Let's start with the surface this binder covers. It is a patch built from the target's first few residues, M1 to L6, the strand residues K8, F41, S43, R54 and M96, a loop running from P98 to T101, and P56, Y57 and S58 beside the chain's end at E228, K229 and Y230. So we have greasy side chains, especially methionines, set among lysines and an arginine, with one acid, E228, at the edge. The target is an FAD-binding FR-type domain-containing protein from a Candidatus Pacearchaeota archaeon, and the sequence here may be one domain of it.

Target sequence: MIKKKLHKFKSKILKTDYINKTTKHITISTPDDFDFYPGQFISIIITINGEELRRPYSIASSPRPNQLDLCIKILPNGKSTPTIAKLNEGDEIDVMGPMGTFIIKDQSLTKPITFISTGTGVAPFRSIITNLLEHNFEKPIILLTGYRYNDDILYEQAFKELTEKYPHFSYQRILSREGDRTGYVQILIDDNLNLESDYYICGLKDMVNSVKDHLAEKGIPKENIFFEKYD

The binder is an 80-residue helical miniprotein. Everything I say about binding, structures and outcomes alike, comes from computed predictions, and nothing has been measured.

Starting binder: MTAKELLDAFLKESGYTEEDVRELGKFFKTQTSDPNDPEAKALKSLFVEFLRAQGIPVDEDDKSVYKILYEVLKEIEKLE

The predicted pose of the binder on its target:
Amino acid sequence: MIKKKLHKFKSKILKTDYINKTTKHITISTPDDFDFYPGQFISIIITINGEELRRPYSIASSPRPNQLDLCIKILPNGKSTPTIAKLNEGDEIDVMGPMGTFIIKDQSLTKPITFISTGTGVAPFRSIITNLLEHNFEKPIILLTGYRYNDDILYEQAFKELTEKYPHFSYQRILSREGDRTGYVQILIDDNLNLESDYYICGLKDMVNSVKDHLAEKGIPKENIFFEKYD
Amino acid sequence: MTAKELLDAFLKESGYTEEDVRELGKFFKTQTSDPNDPEAKALKSLFVEFLRAQGIPVDEDDKSVYKILYEVLKEIEKLE
């Protein structure tokens, strides 16, 4: 049973950078007693034209004192992300969290694990994978990511550094619209299929549904497939 | 178990306060509403885990979970 205290607090922007043309990496402050399980999310609470808007974002960092990272895609015509994009270091935001149940299941702690994401769906996996590796998880970990263009790739250098430090972690990505081998993550799944693995999937609804069906066709039992859909 | 007993057990096992559950559950308006809101979906998912830990067999898509959760949320409204 998940047991983390729910907080509602004012947070400060500690760092904010575009990491590609459309996506920001944002570090925010948290209270001394704030804690979470990797895979959980927080909600940013902002008021626009007298309306309170609440927007969930998966925590993109491993648990550490007094701060956490977020990975936020900026939609120029969106209701809230243009306002979030304008925040500078030292600005304050209202935050509620942690929330969510998309965390590593107890059964997975003794098995190989395969993580599959597209877009900002990689954010919870950056948190989970970093935490597992730093706490001496010994089974194979594979991260398979899909993007449209090279300019959409998120956190690749960080994952490559993890593969150099931890021999049982591997990272692969595929681009659907450029490069020598184009396609979707299912190609990487077939290259790396492990019937003993648990599978964690995060990203847009259509990708998640398609990958679930693909894994089932390959013989992966439903009870070994976990997912979170971004809408 | 009564809705009150379920609420008390849920607060104890989750570590959430009554205010936390009120905040997350404020978008549940009827016994049969399926929440589109991620915060409400997170509360539902946690409540499913709680029911299973209590030995109550539930499917995640079972509409009966919404009815039970709604009755628990009504107990919180009585405490105001």

In the starting model, binder F10, L46 and F50 sit against target M1, while D20 and L24 touch L6. E23 pairs with K8, E39 pairs with R54, and P38 leans on P56. This is our first reference. Each design changes one binder residue, and a mutation is carried forward only if it beats the reference.

We begin on helix 3 with A42→L. Once this mutation is introduced, the binder becomes, by prediction, a weaker binder. In the reference, A42 rests against target F41. The model gives no reliable placement for L42, so we can't read its contacts. The larger side chain may simply lack room. The starting binder remains the reference.

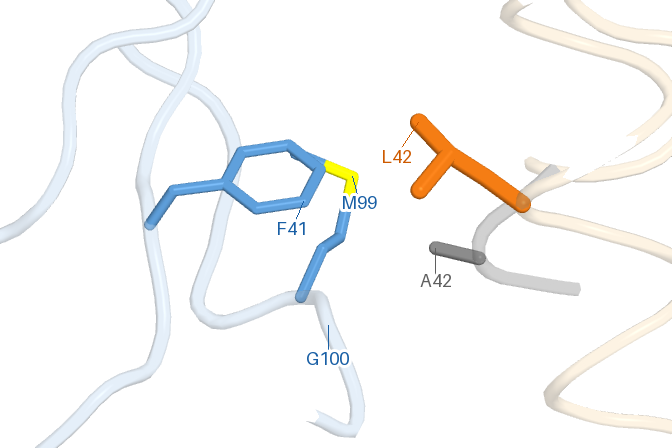
A42→L laid onto the earlier design's pose, with the old side chain gray, the new one orange, and target F41, M99 and G100 blue. These views use one predicted model apiece and draw its polar contacts as dashes; the text follows the consensus of the predictions, so the two can differ.

Next, on helix 2, D20→N. What this mutation does, basically, is boost predicted binding, and by a large margin. Both D20 and N20 sit against target L6, but asparagine carries no charge, which probably suits a greasy neighbor better. Elsewhere, the backbones of binder K12 and S14 gain hydrogen bonds to target K3 and K4, and E13 now touches M1. E39 loses its packing on R54. D20→N is carried forward into the new reference.

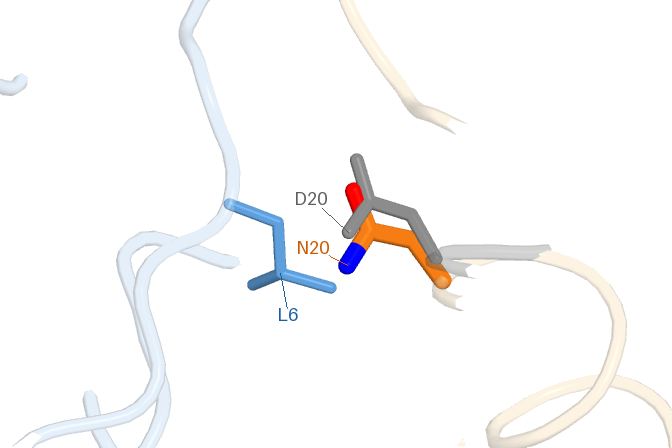
D20→N, with the old side chain gray, the new one orange, and target L6 blue.

Now a loop position, E60→P. The mutation, applied to this binder, yields a predicted equivalent of the reference. Neither E60 nor P60 has a steady contact with the target, which fits a neutral result. Binder E23 does lose some packing on target K8, with no visible cost. The reference stays.

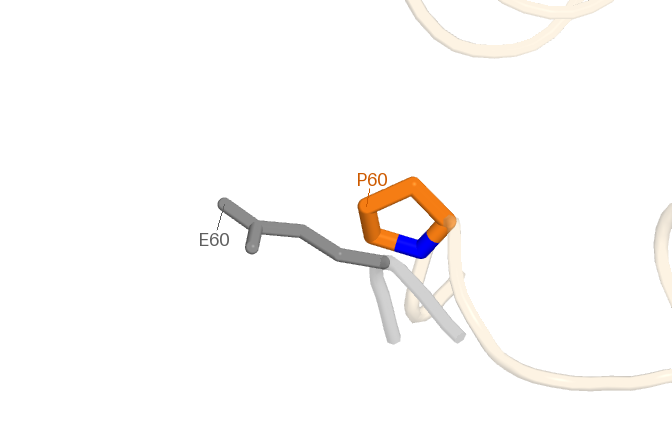
E60→P, with the old side chain gray and the new one orange; no target residue is close enough to be drawn.

Back on helix 3, we try E49→L. For this mutation, the model expects binding to hold. E49 packs on target T101 and forms a salt bridge with K105. L49 keeps T101, gives up the charge pairing, and picks up I2. A greasy contact seems to replace a charged one at roughly equal value. The reference is unchanged.

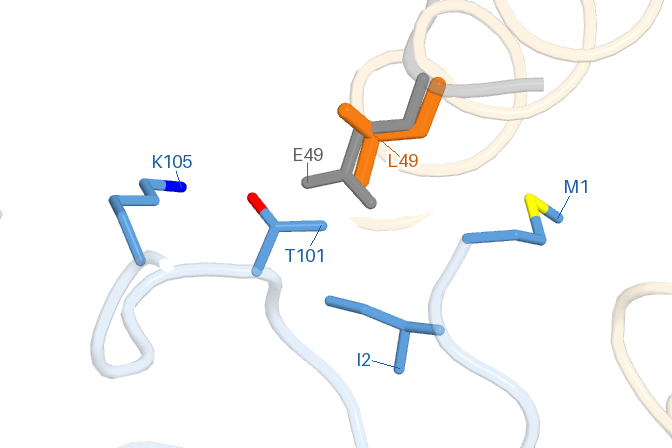
E49→L, with the old side chain gray, the new one orange, and target M1, I2, T101 and K105 blue.

Same helix, E39→D. The predicted effect of this mutation on binding is detrimental. Aspartate keeps the charge, the hydrogen bond to target S43 and the salt bridge with R54. It is shorter, though, and its packing on M96 disappears while M99 stays. Binder E23 also loses packing on K8. Lost reach is the likely problem, and E39 stays in the reference.

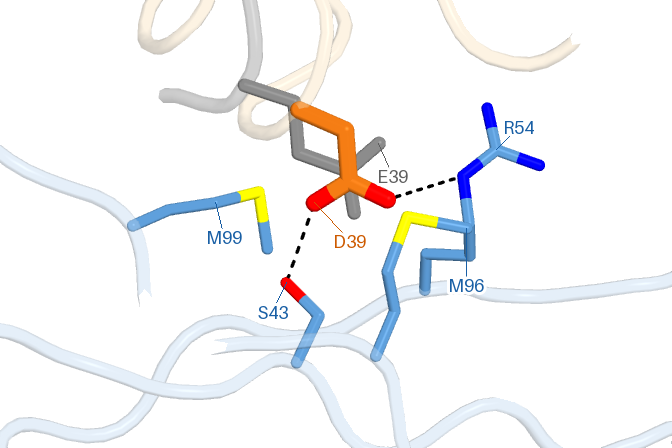
E39→D, with the old side chain gray, the new one orange, and target S43, R54, M96 and M99 blue.

Then L46→V, also on helix 3. With this mutation in place, the target is engaged worse than by the reference, according to the model. L46 packs on target M1, I2 and T101, and V46 holds none of them steadily. F10 also leaves M1, and the K12 and S14 backbone hydrogen bonds vanish. Valine is probably too small to fill this spot. We keep L46.

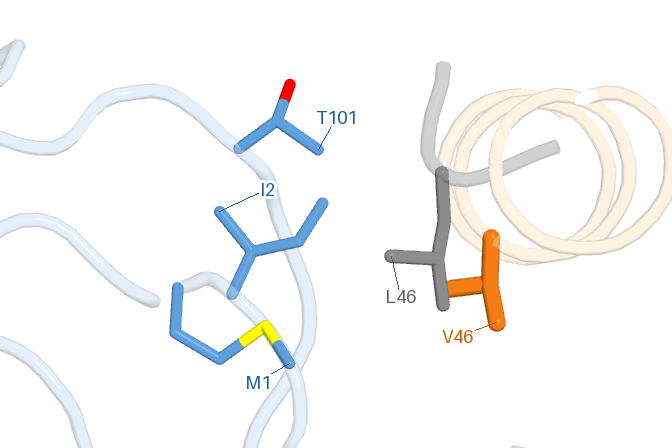
L46→V, with the old side chain gray, the new one orange, and target M1, I2 and T101 blue.

On helix 1, S14→Q. Once this mutation is introduced, the binder becomes a much weaker binder in the prediction. S14 meets target K4 backbone to backbone, a bond that doesn't depend directly on the side chain. The model can't place Q14 reliably, so the contacts don't explain the loss. Glutamine's extra size is one possibility. The reference keeps S14.

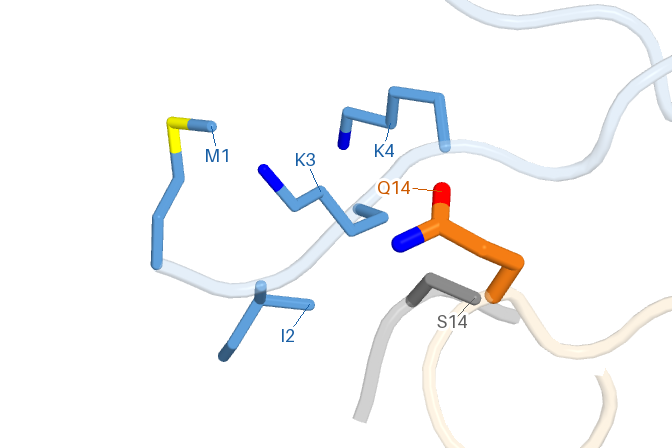
S14→Q, with the old side chain gray, the new one orange, and target M1, I2, K3 and K4 blue.

One residue earlier, E13→L. What this mutation does, basically, is leave predicted binding as it was. E13 and L13 both pack on target M1. L24 gains M99, while K12 loses its backbone hydrogen bond to K3 and E49 loses its salt bridge with K105. The gains and losses may roughly cancel. E13 stays in the reference.

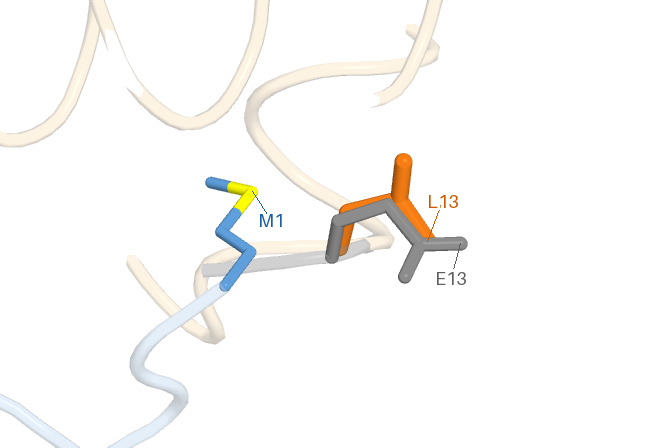
E13→L, with the old side chain gray, the new one orange, and target M1 blue.

Down helix 3 again, F50→I. This mutation, applied to the reference, yields a far looser predicted binder of the target. I50 still touches target M1, but F10 and E13 no longer do, and K12 loses its bond to K3. F27 gains packing on R54, which evidently doesn't compensate. Isoleucine lacks the broad aromatic ring, and probably covers M1 less well. F50 remains.

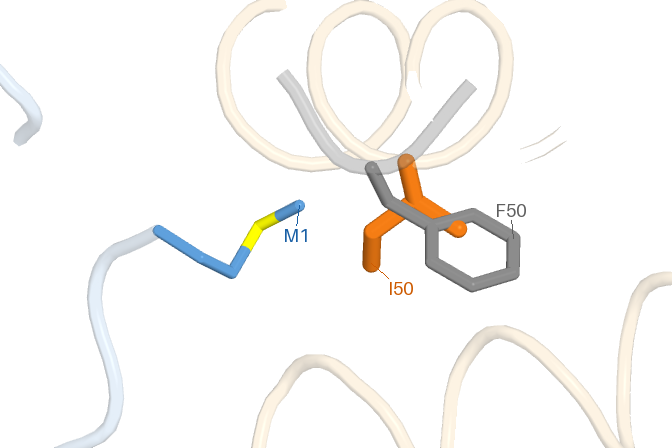
F50→I, with the old side chain gray, the new one orange, and target M1 blue.

We return to position 46, this time with L46→W. For this mutation, the model expects binding to fall, and steeply. L46 packs on target M1, I2 and T101, whereas W46 has no pose we can trust. Tryptophan may be too bulky here, just as valine seems too small. The reference holds on to leucine.

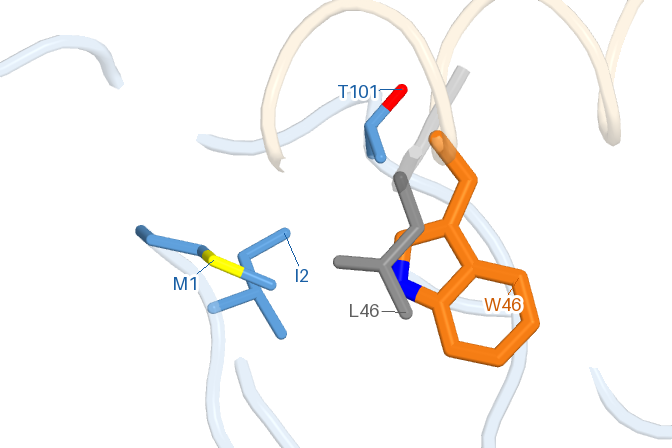
L46→W laid onto the earlier design's pose, with the old side chain gray, the new one orange, and target M1, I2 and T101 blue.

On helix 2, F27→I. The predicted effect of this mutation on binding is favorable. F27 has no steady contact in the reference, while I27 packs on target R54, perhaps because the smaller side chain settles more easily beside it. E39 gains R54 but loses M96, which E23 now touches. The binder's K26 no longer crowds R54 with like charge, though E49 loses its salt bridge with K105. F27→I joins the reference, alongside D20→N.

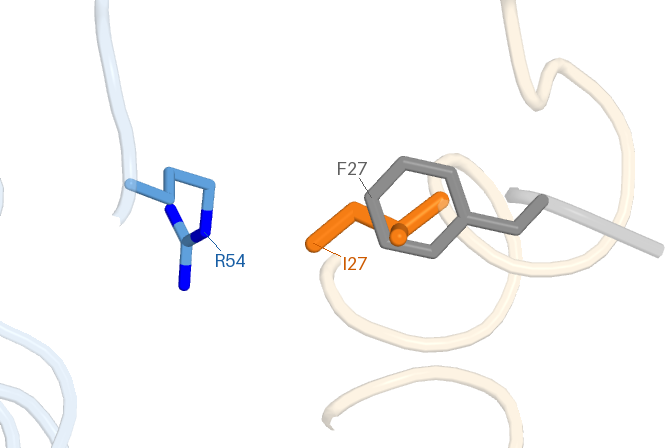
F27→I, with the old side chain gray, the new one orange, and target R54 blue.

At helix 3, P38→R. With this mutation in place, the target is engaged better than by the reference, in the model's view. P38 touches only target P56. R38 keeps that contact, adds F41 and Y230, hydrogen-bonds to S58, and both packs on and forms a salt bridge with E228. Opposite charges meeting at E228 likely help. E39 gains F41, and L24 loses L6. P38→R is carried forward too.

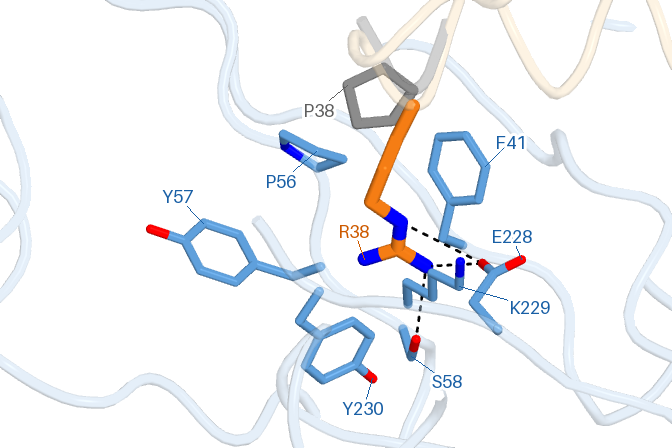
P38→R, with the old side chain gray, the new one orange, and target F41, P56, Y57, S58, E228, K229 and Y230 blue.

Helix 2 again, L24→V. Once this mutation is introduced, the binder becomes a far weaker binder, by prediction. L24 packs on target M96 and M99. V24 loses both and only grazes L6. N20 gains a hydrogen bond to the backbone of L6, but L46 lets go of I2. The shorter side chain probably can't cover the methionines. L24 stays.

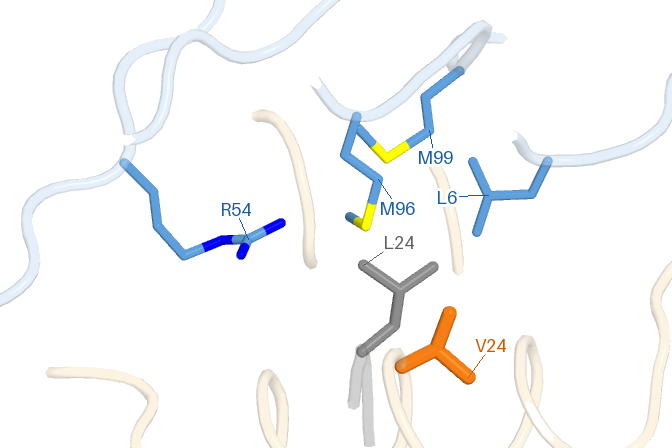
L24→V, with the old side chain gray, the new one orange, and target L6, R54, M96 and M99 blue.

On helix 4, Y70→R. What this mutation does, basically, is leave predicted binding as it was. Neither side chain has a steady target contact, so even a new positive charge has little to act on. The reference doesn't move.

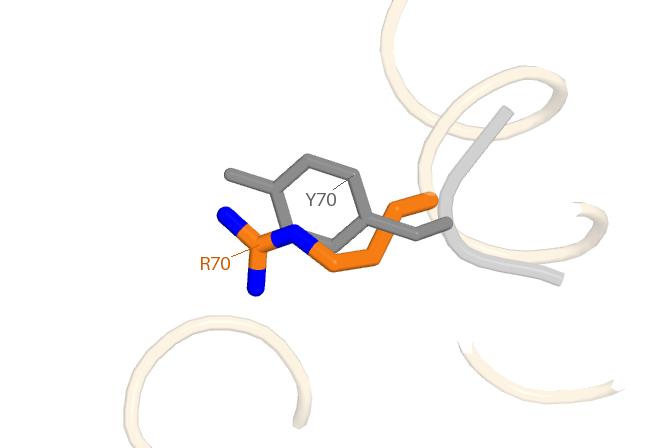
Y70→R, with the old side chain gray and the new one orange; no target residue is close enough to be drawn.

Position 13 once more, now E13→Q. The mutation, applied to this binder, yields a predicted equivalent of the reference. Q13 still packs on target M1, so losing the charge seems to matter little. L24 drops M96 but keeps M99. E13 is retained.

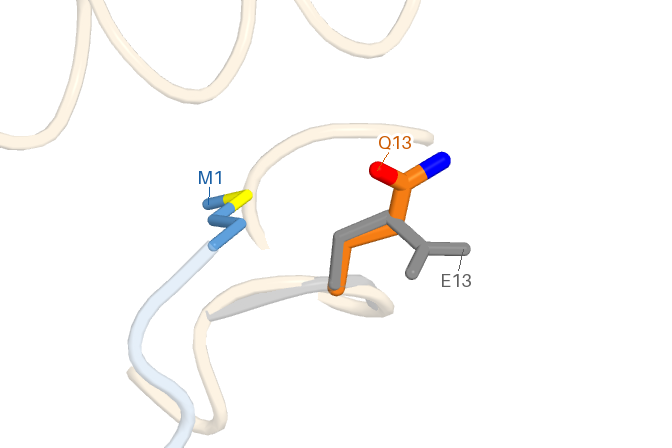
E13→Q, with the old side chain gray, the new one orange, and target M1 blue.

And on helix 1, A9→K. For this mutation, the model expects binding to hold. A9 and K9 both lack steady contact with the target, which fits the neutral result. The reference stands.

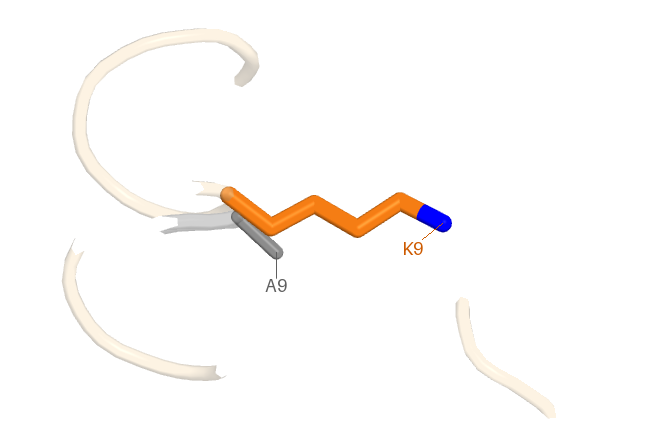
A9→K, with the old side chain gray and the new one orange; no target residue is close enough to be drawn.

That leaves the best design overall: the starting binder plus D20→N, F27→I and P38→R. It is predicted to bind far better than the start, with a confidently modelled interface.

Final binder: MTAKELLDAFLKESGYTEENVRELGKIFKTQTSDPNDREAKALKSLFVEFLRAQGIPVDEDDKSVYKILYEVLKEIEKLE

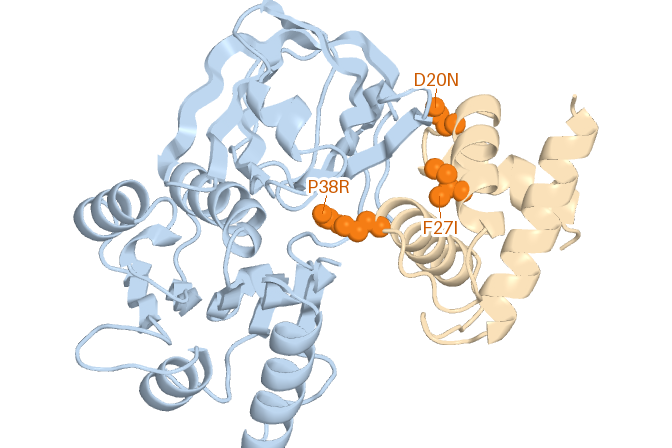
The whole final complex, with the target pale blue, the binder pale orange, and the side chains that differ from the start shown as orange spheres.

So what does this target want from a binder? The predictions favor a greasy core that fits closely. Leucine at 46 serves M1 and I2, and both a smaller and a larger replacement do worse. Phenylalanine at 50 covers M1, and leucine at 24 covers M96 and M99; the smaller side chains tried there cost a lot. At 42, beside F41, alanine is favored over leucine.

Around that core, charge should meet its opposite. Arginine at 38 reaches E228, and glutamate at 39 reaches R54 and S43 with a length that aspartate lacks. Next to L6, uncharged asparagine at 20 is favored over aspartate, and isoleucine at 27 suits R54 better than phenylalanine. Serine at 14 is worth keeping, though we can't say why.

Positions 13 and 49 tolerate the changes tried, and 9, 60 and 70 sit away from the contacts. What to avoid, then, is trimming the side chains that cover the methionines, forcing bulk in at 42 or 46, and expecting much from mutations that never reach the target.